# A nanobody against a DUF4406 domain-containing protein

Target, from Eubacteriales: MNKLIYVCSPYRGDIETNAKNAREYCRRIVAEGNIPIAPHLLFPQFMDDNIDAERERAMEMNLEIMRHSDEVRVFGGQISIGMWQEMKAAKELGVPVVQEGNK

Starting nanobody (VHH): EVQLQASGGGLVQAGGSLRLSCAASRSIGDDMAMGWYRQAPGKQRELVASIYEDDLIYYPDSVKGRFAISRDNAENTVYLQMNSLKPEDTAVYYCNTIDSDDREFWGQGTQVTVSS

Co-folded model of the target and the binder:
Amino acid sequence: MNKLIYVCSPYRGDIETNAKNAREYCRRIVAEGNIPIAPHLLFPQFMDDNIDAERERAMEMNLEIMRHSDEVRVFGGQISIGMWQEMKAAKELGVPVVQEGNK
Amino acid sequence: EVQLQASGGGLVQAGGSLRLSCAASRSIGDDMAMGWYRQAPGKQRELVASIYEDDLIYYPDSVKGRFAISRDNAENTVYLQMNSLKPEDTAVYYCNTIDSDDREFWGQGTQVTVSS
């Protein structure tokens, strides 16, 4: 309990649906007694993905958060390019990657 | 825009093997991820194999060790080798690509039926 779980899930595309789904994934992590960290629910509230420098900075901040996380948990039925990049980074940082199944 | 043609499905006895092919209308490079998915009647579509940058490959536990994804860049084709097939592998199998803008391109499905 009280593990920091980095939420890896889709964001781009249908942003409204993807954000709603990510909030549900966070709710599941809370219900199991752990702490969700979902930067794609946080940073877009005050950083603009359309500005290259801000997008690059957000990606750097995501990696720093991931470095301090106990686990990267992958949600959703597809793996986007951004999610692949996060899974690759987790492997390089030595952070376990866990796929959420059909539970 | 990418057009995908999935083929290779059929009827097979439990314990048998099938090889699915997904031919793309243009080169599948390092900027695209490829995936194979399946959907059984009444079930959600699920990922069964994905490949990115030729060397990043993922399988869920349900197929790990039995299924193998590979790509042939010269033929713009991605393959799914399915071994030790079980009745629960029965589904319609789809391939897709996802580009750097997260645009998804899906092929038509191919039916795989595994009899006991």

The site spans target loop residues Arg12, Gly13 and Gly77 to Ser80, helix residues Ile81, Trp84, Gln85 and Lys88, and strand residue Gln99. Numbering is sequential along each chain, and every mutation is in the binder. All structures, and all judgments of whether binding rises, falls or holds, are computed rather than measured.

## CDR2 and the face around target Trp84

Trial 1. Benchmarked against the starting design, Tyr52→Trp/Leu56→Glu ranks lower for predicted binding. Both CDR2 residues originally lie against target Trp84, with Tyr52 also reaching Ile81 and Leu56 reaching Lys88. The variant has no reliable pose. A bulkier ring may crowd this surface, or a charge may suit it poorly.

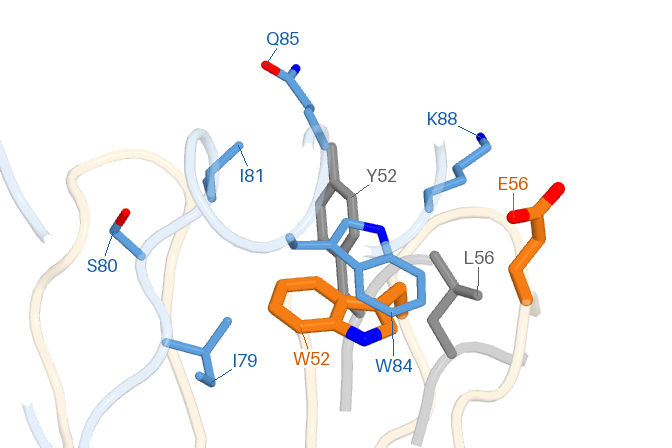
Tyr52→Trp/Leu56→Glu near target Ile81, Trp84 and Lys88, with old side chains gray, new ones orange and target residues blue. The close-ups each come from a single predicted structure, whose polar contacts are dashed; the text follows the consensus of the predictions, so the two can differ.

Trial 2. With Asp31→Ser/Ser50→Val, the modelled association seems to deteriorate. Asp31 in CDR1 only grazes target Ile81, while Ser50 in CDR2 hydrogen-bonds to target Trp84. Valine's side chain cannot make that bond, but with two changes and no dependable pose, the cause stays open.

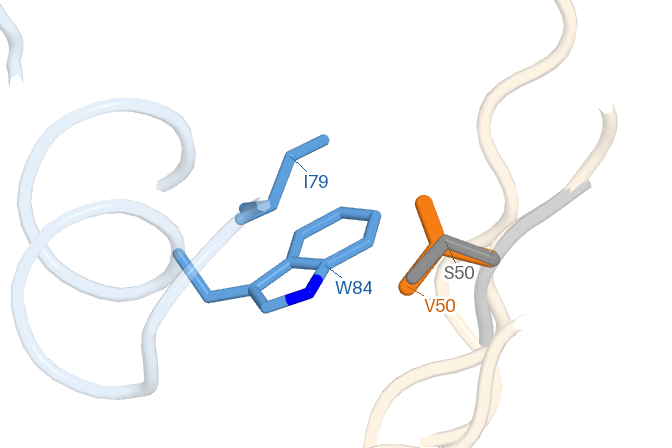
Ser50→Val, laid onto the earlier pose, beside target Ile79 and Trp84.

Trial 3. When Tyr52→Phe/Ser100→Ala is introduced, the complex is predicted to be about as tight. Phe52 keeps the packing on target Ile81 and Trp84, suggesting that the ring matters more than its hydroxyl. In CDR3, Ala100 loses serine's faint touch on target Arg12, and Asp102 also leaves that arginine. The starting design remains the running best.

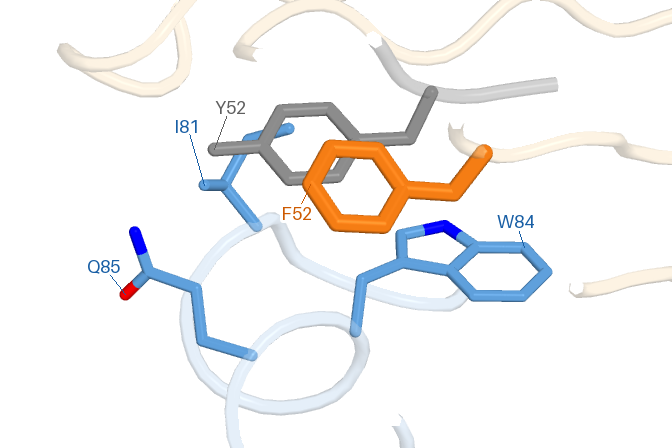
Tyr52→Phe beside target Ile81, Trp84 and Gln85.

Trial 4. In silico, Ala33→Thr/Tyr58→Trp should raise affinity. Ala33 in CDR1 hardly reaches the target, whereas Thr33 packs against target Ser80, Ile81 and Trp84 and hydrogen-bonds to Trp84. In CDR2, Trp58 covers target Ile79, Trp84 and Gln99 as tyrosine did, though without the hydrogen bond to Gln99. Binder Leu56 loses touch with target Lys88. Either threonine's added contacts or the broader ring could account for the gain, and both are carried forward.

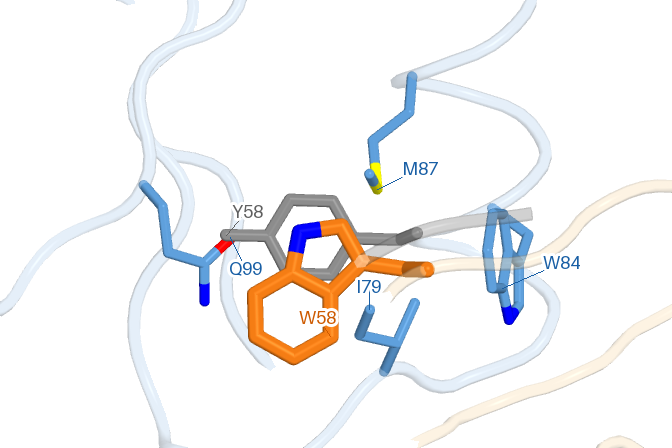
Tyr58→Trp among target Ile79, Trp84, Met87 and Gln99.

Trial 5. According to the structural model, Leu56→Ala greatly decreases binding. Leucine rests on target Trp84, and the variant cannot be placed with confidence. Since this mutation stands alone, it points to a need for nonpolar bulk that a methyl group cannot supply.

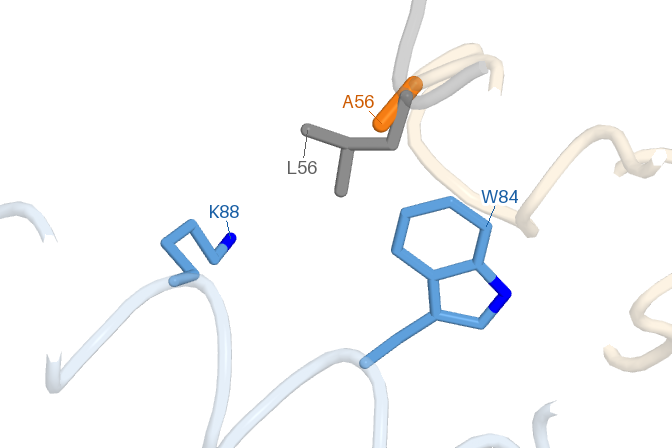
Leu56→Ala, laid onto the earlier pose, beside target Trp84 and Lys88.

Trial 6. The Tyr52→Phe/Trp58→Phe variant is predicted to be a worse binder than the running best. Both rings keep their target partners, but the salt bridge from binder Glu53 in CDR2 to target Lys88 disappears. Phe52 was tolerated earlier, which casts suspicion on the smaller ring at 58 without isolating it.

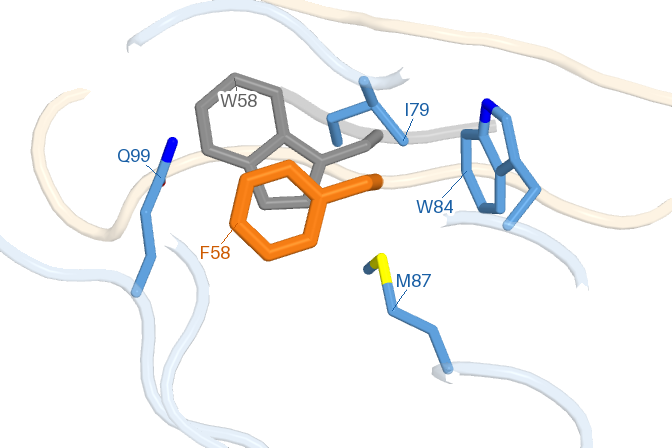
Trp58→Phe among target Ile79, Trp84, Met87 and Gln99.

Trial 7. Benchmarked against the running best, Trp58→Arg/Asp102→Pro ranks far lower for predicted binding. Trp58's packing on target Ile79, Trp84 and Gln99 and Asp102's contact with target Arg12 give way to an uncertain pose. Arginine brings charge to a largely nonpolar patch and proline constrains CDR3, so either could be responsible.

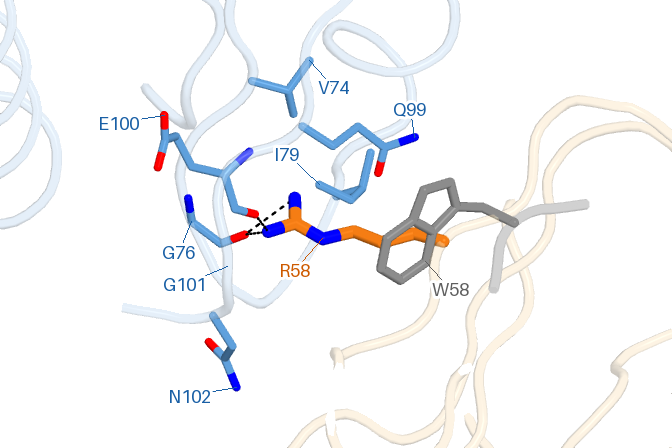
Trp58→Arg near target Val74, Ile79 and Gln99.

Trial 8. With Ser50→Met, the modelled association seems to hold. In the running best, Ser50 only brushes target Ile79 and Trp84. Methionine packs on Trp84, and the pose shifts. Binder Tyr52 gains target Lys88, Lys91 and a hydrogen bond to Glu92, while Thr33 loses target Ser80 and Ile81, and framework Tyr37 loses target Gln78. The gains and losses appear to cancel, and Ser50 stays.

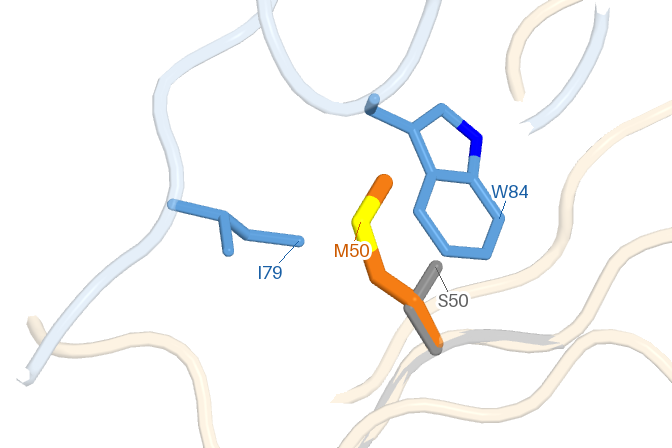
Ser50→Met beside target Ile79 and Trp84, with the old binder laid onto the new pose.

## CDR3 and the target loops

Trial 9. When Met32→Tyr/Glu104→Asn is introduced, the predicted complex is tighter. Position 32 in CDR1 skims target Ile81 with either side chain. In CDR3, Asn104 keeps glutamate's hydrogen bond to target Gln78, and binder Tyr37 adds another, although Glu53 loses its salt bridge to target Lys88. The shorter, neutral amide may let Gln78 engage both partners, but neither mutation is tested alone. Both enter the running best.

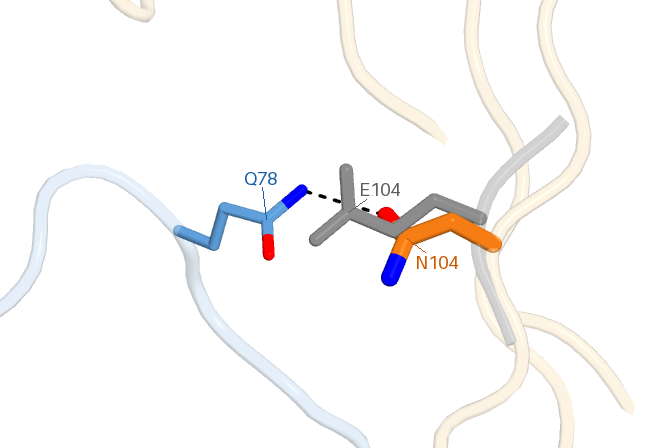
Glu104→Asn beside target Gln78.

Trial 10. In silico, Ile57→Val/Asp102→Ser should leave affinity about the same. Position 57 in CDR2 stays marginal to target Trp84, Ser102 packs on target Arg12 as aspartate did, and binder Asp31 gains contact with target Ile81. A negative charge at 102 therefore seems dispensable. Neither mutation is kept.

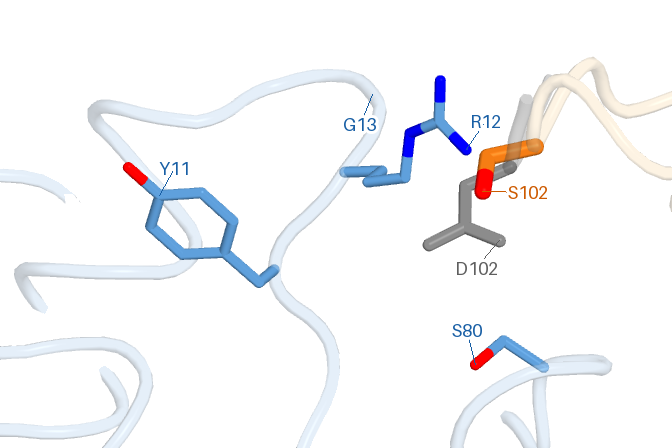
Asp102→Ser near target Tyr11, Arg12, Gly13 and Ser80.

## Around target Ile79, Ile81 and Gln99

Trial 11. According to the structural model, Tyr32→Gln/Trp58→Tyr decreases binding. Gln32 remains peripheral to target Ile81. Tyr58 retains the ring's packing partners and restores the hydrogen bond to target Gln99, but binder Thr33 no longer packs on target Trp84. The recovered bond apparently cannot offset what the pair costs.

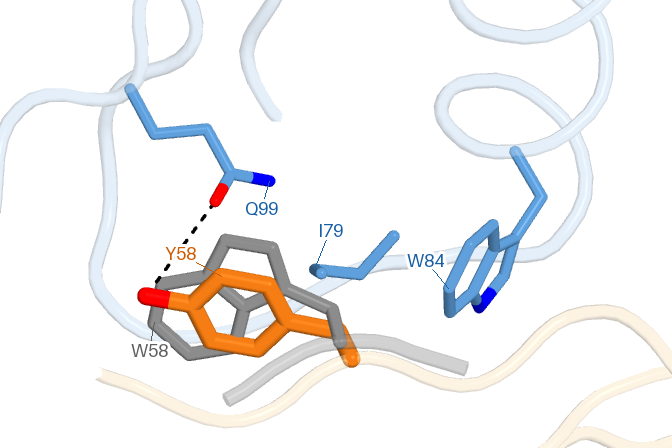
Trp58→Tyr among target Ile79, Trp84 and Gln99.

Trial 12. The Trp58→Met variant is expected to bind less well than the running best. Methionine keeps target Ile79, Trp84 and Gln99 and also reaches Met87. Binder Ser50 regains its packing and hydrogen bond with target Trp84, while Tyr37 switches its hydrogen bond from target Gln78 to the Gly77 backbone. Extra partners do not help here, which suggests that tryptophan's broad, rigid surface fits better than a flexible chain.

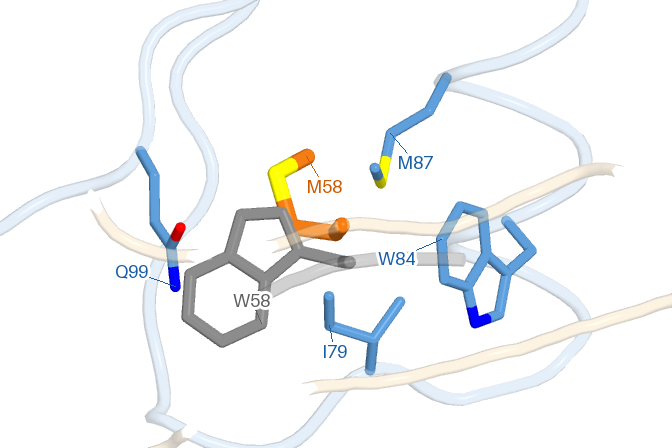
Trp58→Met among target Ile79, Trp84, Met87 and Gln99.

Trial 13. Benchmarked against the running best, Thr33→Gln/Ile57→Met ranks far lower for predicted binding. Thr33 nestles against target Ser80, Ile81 and Trp84, whereas Ile57 scarcely meets Trp84. No trustworthy pose emerges. Glutamine may be too long for threonine's niche, though Met57 could contribute.

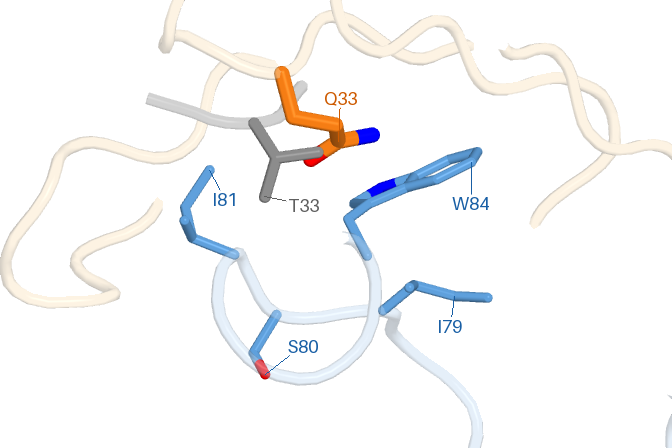
Thr33→Gln near target Ile79, Ser80, Ile81 and Trp84.

## Target Arg12 and Gln78, and the CDR1 loop

Trial 14. With Asp101→Trp/Asn104→Ser, the modelled association seems to weaken. Asp101 in CDR3 forms a salt bridge with target Arg12, which tryptophan merely grazes. Ser104 still hydrogen-bonds to target Gln78, but binder Tyr37 no longer does. Losses at both loops plausibly outweigh the return of the bridge between binder Glu53 and target Lys88.

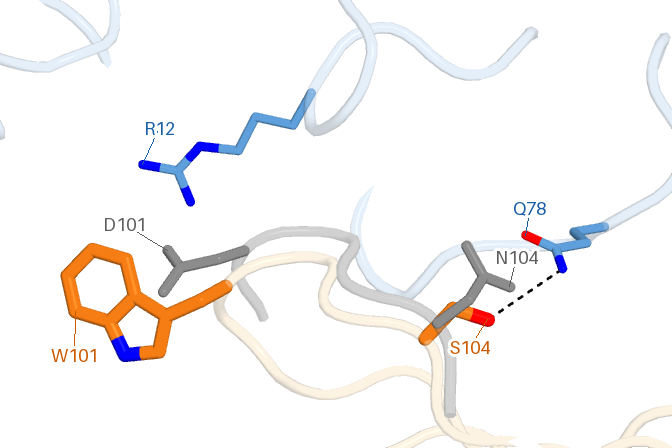
Asp101→Trp/Asn104→Ser beside target Arg12 and Gln78.

Trial 15. When Thr33→Gly/Trp58→Tyr is introduced, the predicted complex is much weaker. Glycine has no side chain to reproduce threonine's packing or its hydrogen bond to target Trp84, and tyrosine shrinks the ring facing target Ile79 and Gln99. The pose is unresolved. Earlier Tyr58 designs could be placed, so Gly33 probably adds to the loss.

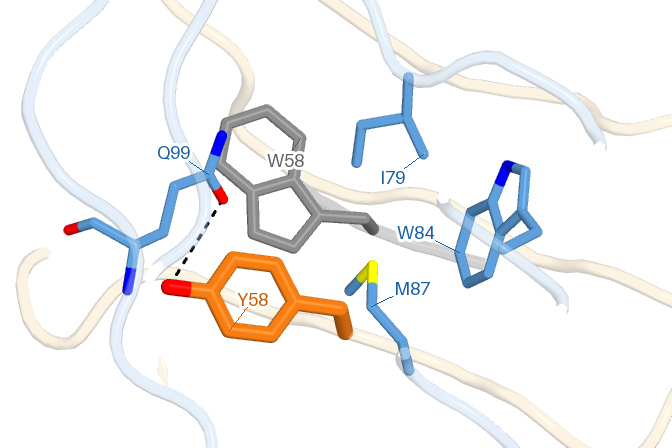
Trp58→Tyr near target Ile79, Trp84, Met87 and Gln99.

Trial 16. In silico, Met34→Pro should raise affinity. Neither side chain at this CDR1 position makes lasting contact with the target, so contacts do not explain the result. Proline might restrain the backbone next to binder Thr33. The mutation is kept.

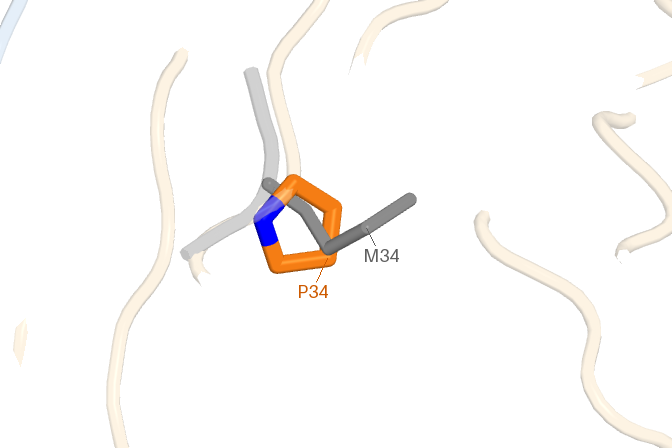
Met34→Pro, with no target residue close enough to be drawn.

## The assembled interface

The best design overall carries Met32→Tyr/Ala33→Thr/Met34→Pro/Tyr58→Trp/Glu104→Asn. It ranks far above the start for predicted binding, with moderate confidence in the modelled interface.

Final sequence: EVQLQASGGGLVQAGGSLRLSCAASRSIGDDYTPGWYRQAPGKQRELVASIYEDDLIWYPDSVKGRFAISRDNAENTVYLQMNSLKPEDTAVYYCNTIDSDDRNFWGQGTQVTVSS

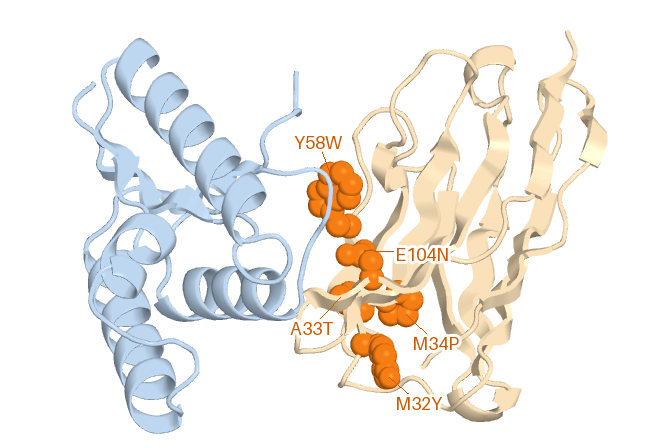
The final complex, with the target pale blue, the binder pale orange and side chains that differ from the start as orange spheres.

The predictions favor surrounding target Trp84 and its neighbors Ile79 and Ile81 with well-fitted, mostly nonpolar side chains. On the binder, that means tryptophan at 58, leucine at 56, a tyrosine-sized ring at 52 and a compact hydrogen-bonding residue such as threonine at 33. Framework Leu47 adds packing on target Gly77 and Ile79, and proline is favored at 34, away from the contacts.

At the target loops, the favored partners are polar: binder Tyr37 and Asn104 for Gln78, and Asp101, supported by the Ser100 backbone, for Arg12. The bridge from binder Glu53 to target Lys88 is present in the final model but does not track the outcomes.

The predictions argue most clearly against trimming Leu56 to alanine or exchanging Trp58 for methionine. Paired mutations also caution against charge at 56 or 58, smaller rings at 58, glycine or glutamine at 33, and giving up the acid at 101.